Researcher: The binder covers a patch of helices and loops on an archaeal VapC9 PIN-like domain-containing protein.

The target sequence is MQEILVDACGWAALIEGRINLDHGMQSVVGPFQLILLDTVEAELVKLEEKNRSNLLLDLLRQKAQIMEAKEGHGKHTDDQLFVIAKEKDIPVLTIDKELKKRLHHAGCSVIEVLGGKRLRLIE

The starting design, a 69-residue minibinder, is SFSEEEREEIEEIFRFYGQVIRDYLLLIRRARRRGASERELRRLERALQNIMRQFREEIAEVIERHYLQ

Structure prediction before any mutation:
């Protein structure tokens, strides 16, 4: 079971692309378990309110294992995601170019939304 | 007449939202069985209504693009 950290922009891109989570993710990593940081969940709630769109957060909460961000991981979600991904050696679902660069340079995998239509694993 | 690309996009929208609506209906059913509050059930129903609105808007957008070309 491959654990996957969820970044807010990655989840939003997946939903906006109408990507089937189970089929799409299984095709790139096999059986998987989403990990949702409480700080990322908060960002998604704000993003849903700002854009007046449903990002399917009730389904995300049902499918994901919730994780609390630790004090030592920094204040920004990108830093928290980076530290946890490196500590656990697990990929991050994101389209944030700067976070992808940090993860790549640290030897961590990234799952991205390519062309707004499909998932791609970058190791 | 709709193009093959337009028909494929409409099918994609129906497939995606059809599955999402089904998943939300199951989520609401499970919440009722667990004794969720009326406030929580109303929140979930509103979320489902917003999903259905989003579905209709995405279909309308494809149709609108077709007739404006």

What does that surface offer?

Modeller: The target presents charged Arg18 and Asp58, polar Asn20 and Asn54, and hydrophobic Ile15, Leu56 and Leu59, which face two binder helices. Every structure and outcome here is computed, with no measurements involved.

Researcher: The first round changes the binder's phenylalanine 2 to leucine and glutamate 58 to arginine. Phe2 has no steady contact, while Glu58 forms a salt bridge with the target's Arg18. Does complementarity improve?

Modeller: No, predicted binding worsens greatly. Leu2 stays unengaged, and the new arginine lies against the target's Arg18, which also loses its bridges to the binder's Glu9 and Glu12. Charge repulsion is the likely cause, though neither edit appears alone.

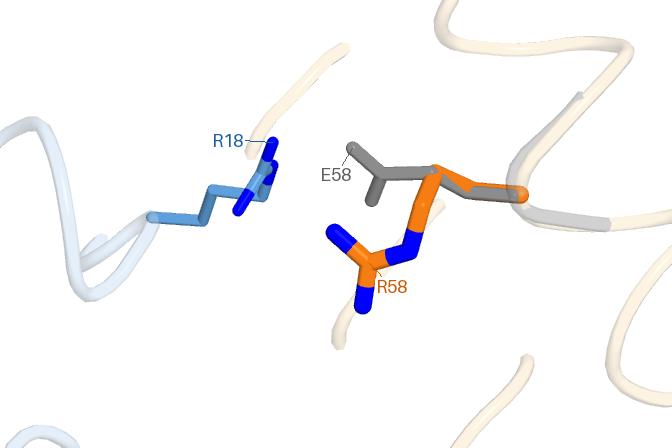
Glutamate 58 to arginine near the target's Arg18, with the old binder laid onto the new pose; old side chains are gray, new ones orange and target residues blue. These views use one predicted model apiece and draw its polar contacts as dashes; the text goes by what most predictions agree on, which may be fewer bonds.

Researcher: Next come glutamate 9 to methionine and isoleucine 51 to leucine. Glu9 pairs with the target's Arg18, and Ile51 rests on its Asn54 and Leu56. What is the net effect?

Modeller: A large predicted loss. Met9 finds no lasting partner, Leu51 keeps only Leu56, and the binder's Glu12 and Ile13 let go of Arg18. A loosened hold on that arginine may explain it.

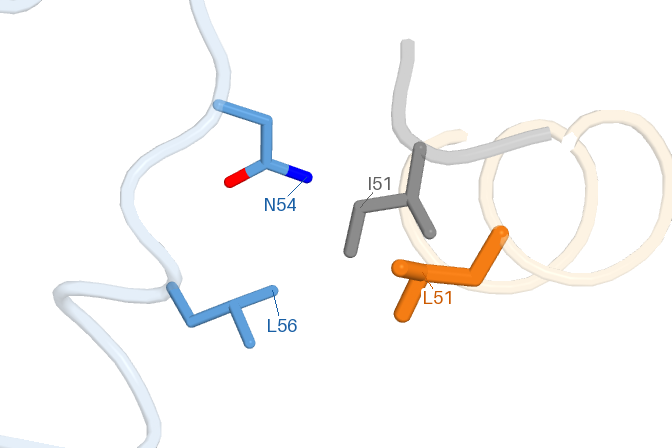
Isoleucine 51 to leucine, with the target's Asn54 and Leu56.

Researcher: Any penalty from glutamate 9 to tyrosine with phenylalanine 16 to methionine? Besides Glu9's bridge, this involves Phe16, which nestles against the target's Ile15, Arg18 and Leu56.

Modeller: Yes, a large predicted penalty. The binder has no reliable placement, so contacts cannot explain the result.

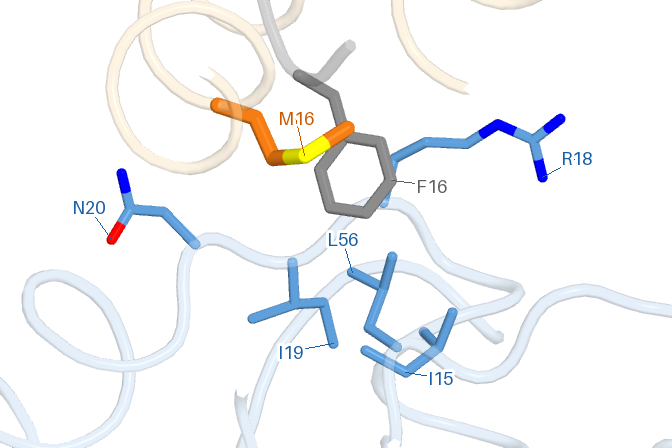
Phenylalanine 16 to methionine, with the target's Ile15, Arg18 and Leu56.

Researcher: How does recognition change with phenylalanine 16 to tyrosine and aspartate 23 to glutamate? Phe16 has those same partners, and Asp23 lies against the target's Leu59.

Modeller: Predicted recognition worsens. The binder shifts, neither new residue holds a contact, and Glu9 and Glu12 lose the target's Arg18. Tyrosine's hydroxyl may suit the largely hydrophobic site poorly.

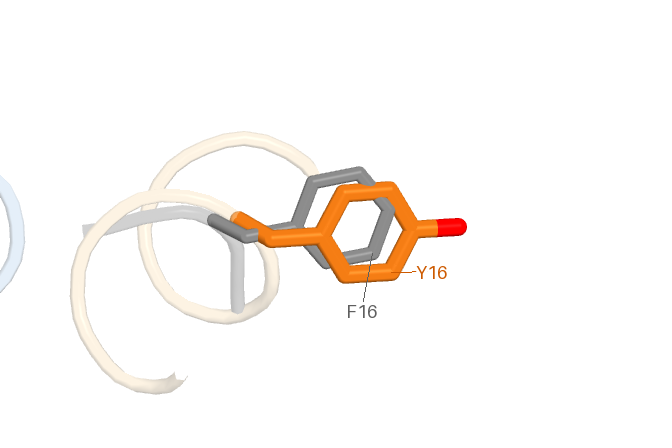
Phenylalanine 16 to tyrosine, with the old binder laid onto the new pose and no target residue close enough to draw.

Researcher: Phenylalanine 16 to tyrosine now comes with glutamine 54 to arginine. The binder's Gln54 hydrogen-bonds to the backbone of the target's Asn54. Is the fit better?

Modeller: No, modelled binding worsens. Tyr16 retains only the target's Arg18, and the binder's Arg54 brings positive charge close to it. Lost hydrophobic packing and repulsion could both contribute.

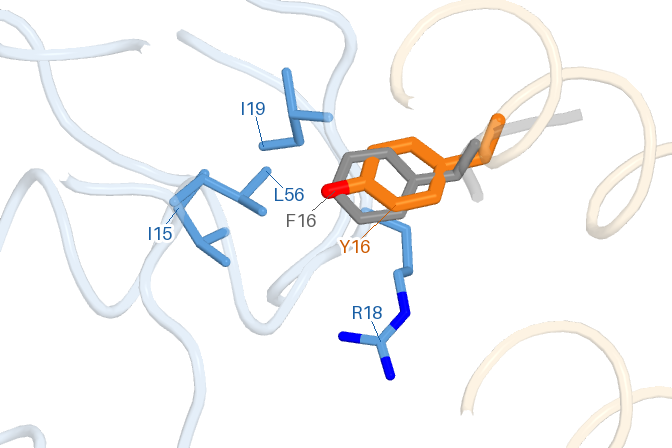
Phenylalanine 16 to tyrosine, with the target's Ile15, Arg18, Ile19 and Leu56.

Researcher: What is the net effect of leucine 27 to glutamine and glutamine 54 to phenylalanine? Leu27 leans on the target's Asp58, and Gln54 makes that backbone hydrogen bond.

Modeller: A predicted loss. The binder sits differently, with neither replacement steadily engaged. Phenylalanine's side chain cannot make that bond, which may matter, but the move obscures each edit's share.

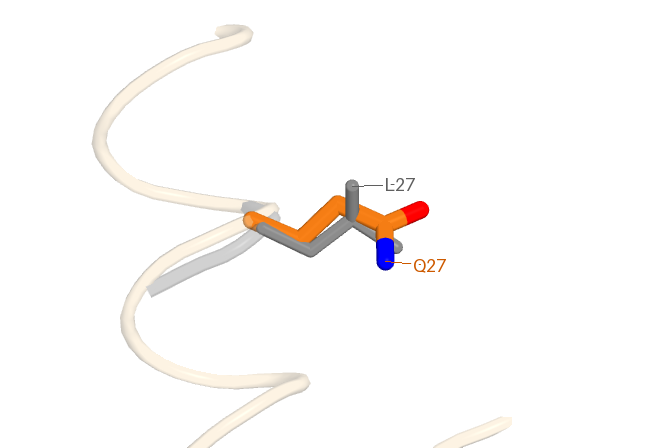
Leucine 27 to glutamine, with the old binder laid onto the new pose and no target residue within drawing range.

Researcher: Any penalty from phenylalanine 16 to glutamate and tyrosine 24 to leucine? Phe16 covers the hydrophobic patch, while Tyr24 hydrogen-bonds to the target's Asp58 and presses against both it and Leu59.

Modeller: Essentially none is predicted, and no bonus either, so the starting design stays. The binder takes a different pose in which neither new residue has a steady contact. The contacts don't explain the tie, and it says little about what the original arrangement tolerates.

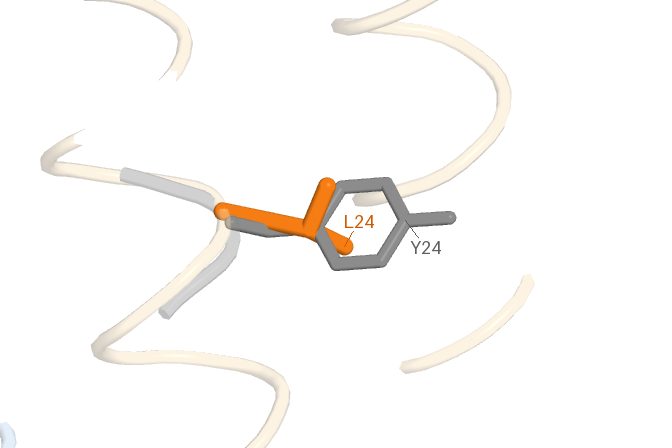
Tyrosine 24 to leucine, with the old binder laid onto the new pose and no target residue near enough to show.

Researcher: Then there are isoleucine 13 to proline and arginine 43 to asparagine. Ile13 touches the target's Arg18, while Arg43 bridges to its Asp58, near its like-charged Arg61. What happens to recognition?

Modeller: It is predicted to worsen greatly. Both positions disengage, and the binder's Glu9 and Glu12 lose their bridges to Arg18. Proline probably disturbs the first helix, while asparagine removes a charge that complements Asp58.

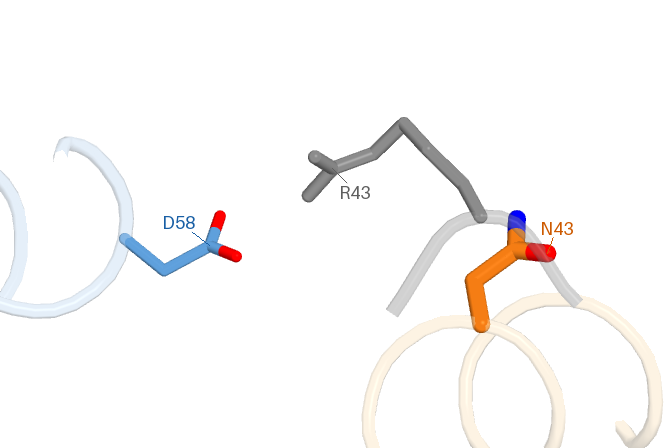
Arginine 43 to asparagine, with the target's Asp58.

Researcher: Do arginine 30 to isoleucine and alanine 47 to asparagine improve complementarity? Arg30 grazes the target's Gln62, and Ala47 has a backbone hydrogen bond with its Asn54.

Modeller: Yes, predicted binding improves, making this the best design so far. Ile30 still only grazes Gln62, but Asn47 now hydrogen-bonds to the target's Asp58, and the binder's Asp23 gains a salt bridge with the target's Lys63. An amide donor suits a carboxylate, though the two edits share the credit.

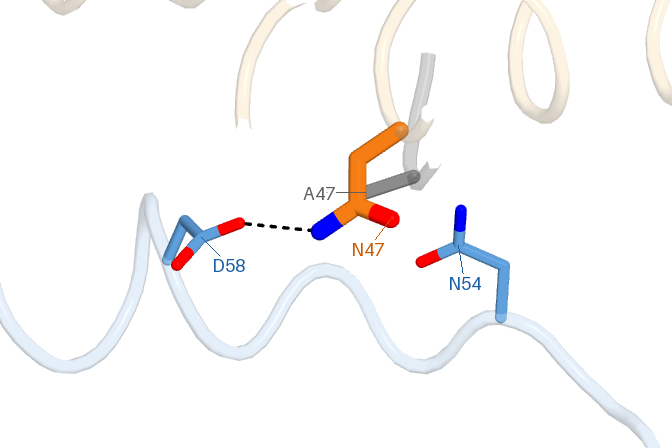
Alanine 47 to asparagine, with the target's Asn54 and Asp58.

Researcher: On that design, what is the net effect of glutamate 12 to lysine and isoleucine 51 to threonine? Glu12 bridges to the target's Arg18 and Lys117, and Ile51 rests on its Leu56.

Modeller: A predicted gain, and both edits carry forward. Lys12 hydrogen-bonds to the backbone of the target's Gly17 and lies along Arg18. Thr51 and the binder's Gln54 each hydrogen-bond to the target's Asn54. These bonds may outweigh the lost salt bridges, which include Glu9's. Lysine can donate to a backbone carbonyl, which could offset having positive neighbours.

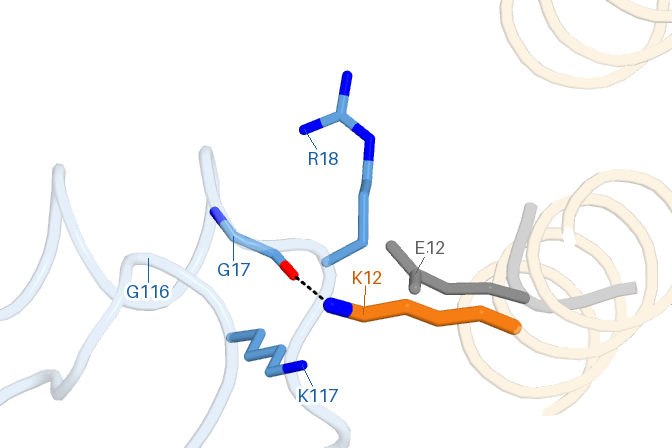
Glutamate 12 to lysine, with the target's Gly17, Arg18, Gly116 and Lys117.

Researcher: Any penalty from leucine 27 to valine and asparagine 47 to leucine? Leu27 now contacts the target's Asp58 and Gln62, and Asn47 bonds to Asp58.

Modeller: Yes, a large one is predicted, and the binder's position becomes uncertain. Valine has less reach and leucine offers no side-chain donor, but no dependable contacts support either explanation.

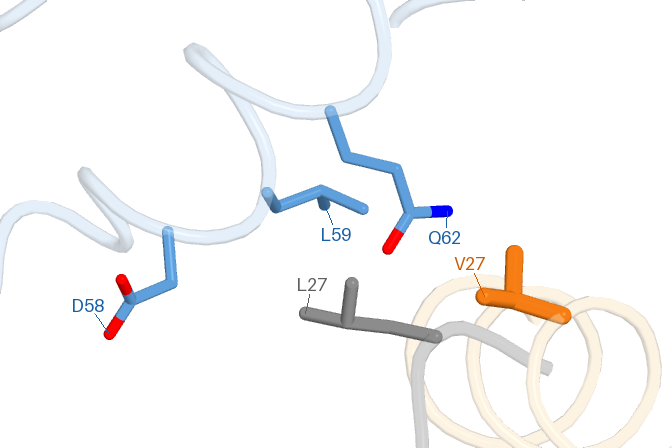
Leucine 27 to valine, with the target's Asp58, Leu59 and Gln62.

Researcher: How do arginine 15 to serine and valine 20 to alanine alter recognition? Arg15 only brushes the target's Asn20, while Val20 sits against its Leu56 and Leu59.

Modeller: Predicted recognition improves, and this becomes the best design so far. Ser15 hydrogen-bonds to Asn20, including through the backbone, Ala20 only skims the leucines, and the binder's Tyr17 gains a hydrogen bond to the target's Arg18. Smaller side chains may let the helix settle against that loop, though neither edit is isolated.

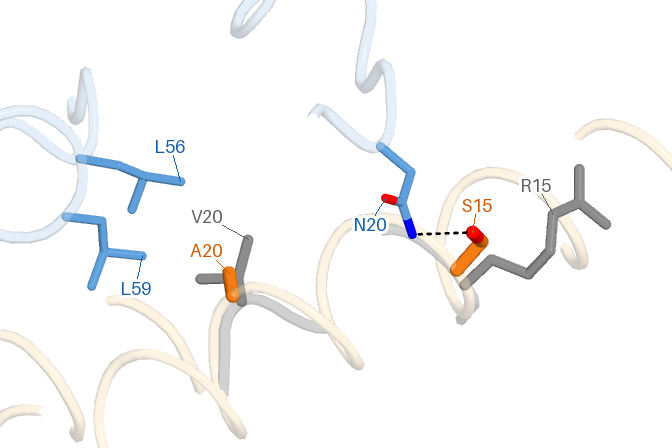
Valine 20 to alanine and arginine 15 to serine, with the target's Asn20, Leu56 and Leu59.

Researcher: Do leucine 44 to tyrosine and asparagine 47 to valine improve the fit? Leu44 rests against the target's Asp58, and Asn47 hydrogen-bonds to it.

Modeller: No, computed binding worsens. Tyr44 keeps the contact, but Val47 hardly reaches the target's Asn54 and Asp58. The missing hydrogen bond is a plausible cause, consistent with the round that put leucine there.

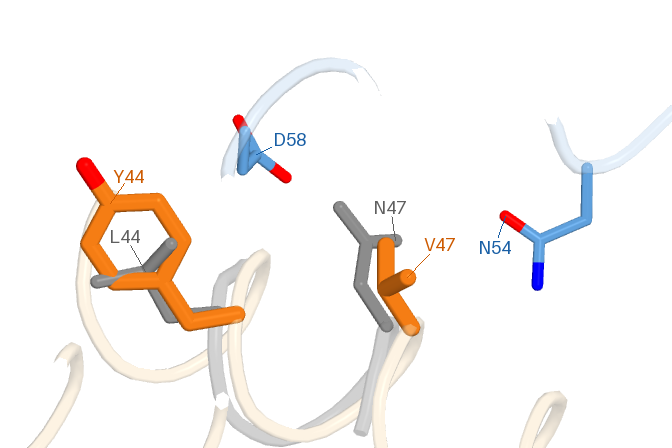
Leucine 44 to tyrosine and asparagine 47 to valine, with the target's Asn54 and Asp58.

Researcher: What about phenylalanine 16 to tyrosine with leucine 27 to phenylalanine? Phe16 now touches the target's Ile15, Arg18, Ile19 and Leu56, and Leu27 its Asp58 and Gln62.

Modeller: A large net loss is predicted, with no trustworthy pose. Both side chains grow, so crowding is conceivable, but remains a guess.

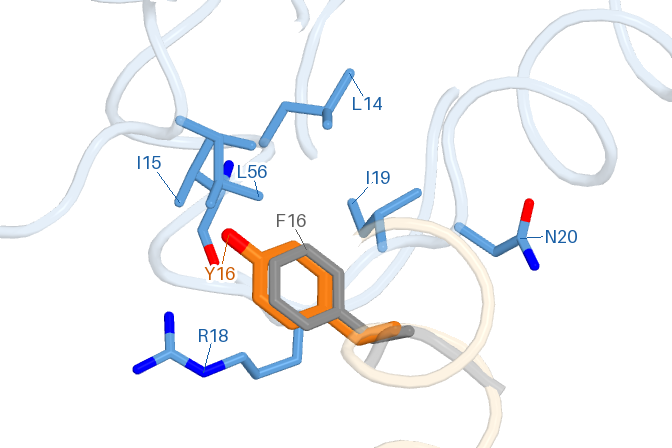
Phenylalanine 16 to tyrosine, with the variant laid onto the earlier design's pose near the target's Ile15, Arg18, Ile19 and Leu56.

Researcher: Any penalty from phenylalanine 16 to histidine and isoleucine 30 to leucine? Phe16 fills that same site, and Ile30 just reaches the target's Gln62.

Modeller: Yes, a heavy predicted penalty. The binder lies differently, and neither new residue keeps a contact. Histidine's smaller, polar ring is the likelier cause, since position 30 has so little contact to lose.

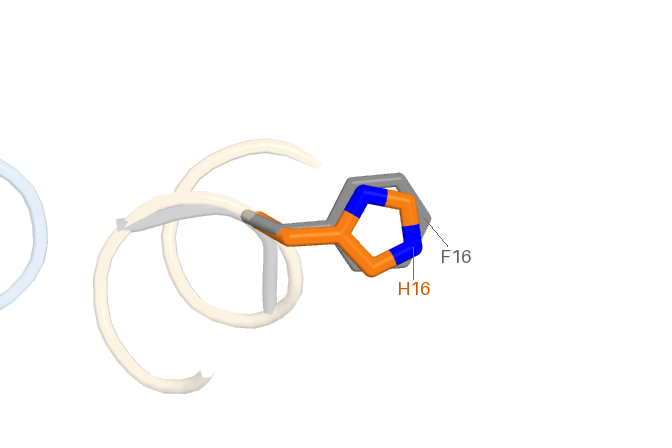
Phenylalanine 16 to histidine, with the old binder laid onto the new pose and no target residue close enough to draw.

Researcher: How do tyrosine 24 to leucine and leucine 44 to histidine affect recognition? Both old residues lie against the target's Asp58, and Tyr24 also hydrogen-bonds to it and touches its Leu59.

Modeller: Predicted recognition worsens sharply. Leu24 keeps only Leu59, while His44 hydrogen-bonds to Asp58. In this pose, the new bond apparently cannot replace tyrosine's bond and the lost packing. The earlier tie with Leu24 involves a different pose.

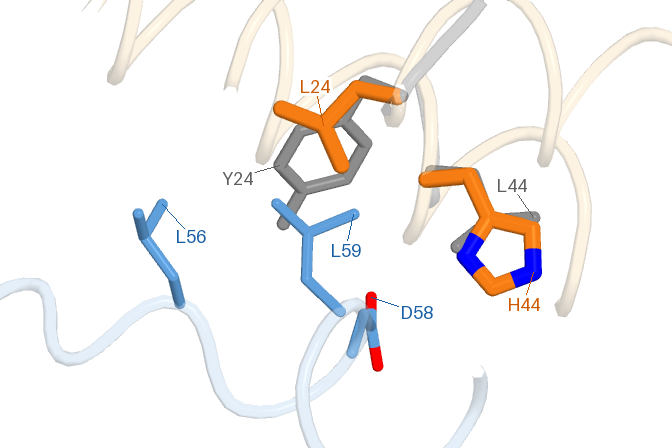
Tyrosine 24 to leucine and leucine 44 to histidine, with the target's Leu56, Asp58 and Leu59.

Researcher: Does complementarity improve with phenylalanine 16 to isoleucine and leucine 44 to glutamate? Phe16 occupies the hydrophobic site, and Leu44 adjoins the target's Asp58.

Modeller: No, predicted binding worsens greatly, and the placement is unreliable. Glutamate might repel Asp58 and isoleucine lacks a flat ring, but the contacts cannot settle it.

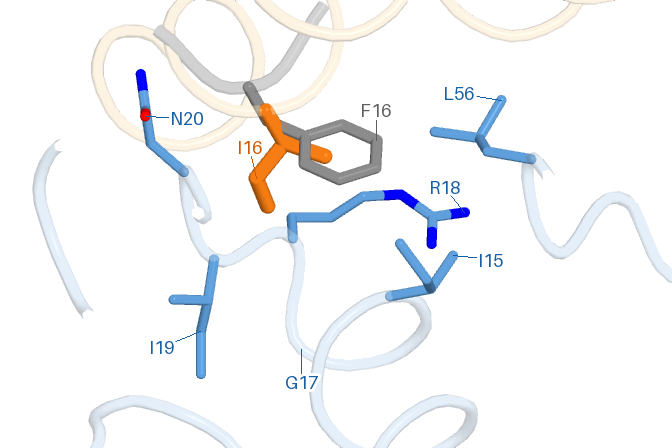
Phenylalanine 16 to isoleucine, with the variant laid onto the earlier design's pose near the target's Ile15, Arg18, Ile19 and Leu56.

Researcher: Which design is best overall?

Modeller: The one carrying Lys12, Ser15, Ala20, Ile30, Asn47 and Thr51. It is predicted to bind far better than the start, with a confidently modelled interface.

Its sequence is SFSEEEREEIEKIFSFYGQAIRDYLLLIRIARRRGASERELRRLERNLQNTMRQFREEIAEVIERHYLQ

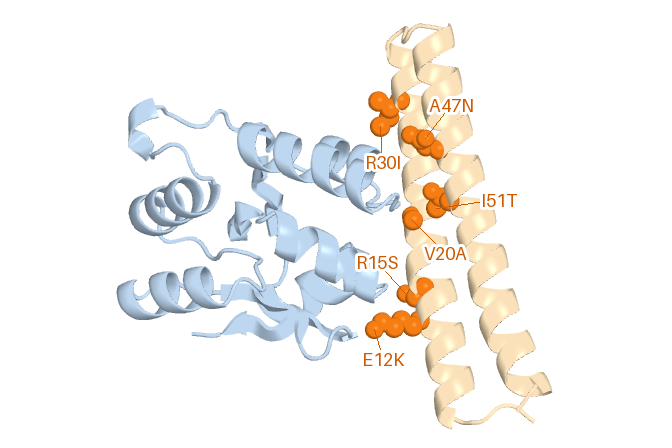
The whole final complex, with the target pale blue, the binder pale orange and side chains that differ from the start as orange spheres.

Researcher: What does this target want from a binder?

Modeller: The predictions favor phenylalanine at binder position 16, against the target's Ile15, Arg18, Ile19 and Leu56. Around the target's Asp58, they favor hydrogen-bond donors and positive charge from Tyr24, Asn47 and Arg43, with leucines at 27 and 44 for packing. The target's Arg18 suits an acid at binder position 58 and a hydrogen bond from Tyr17, while its Lys63 pairs with Asp23.

Along the target's loops, they favor polar partners: Lys12 for its backbone, Ser15 for its Asn20, and Thr51 and Gln54 for its Asn54. A small residue serves at binder position 20.

They argue against arginine at binder positions 54 and 58, proline in the first helix, hydrophobic replacements for Asn47, and replacing Phe16, which at best gives a tie in another pose. Because every round pairs two edits, these preferences remain inferences.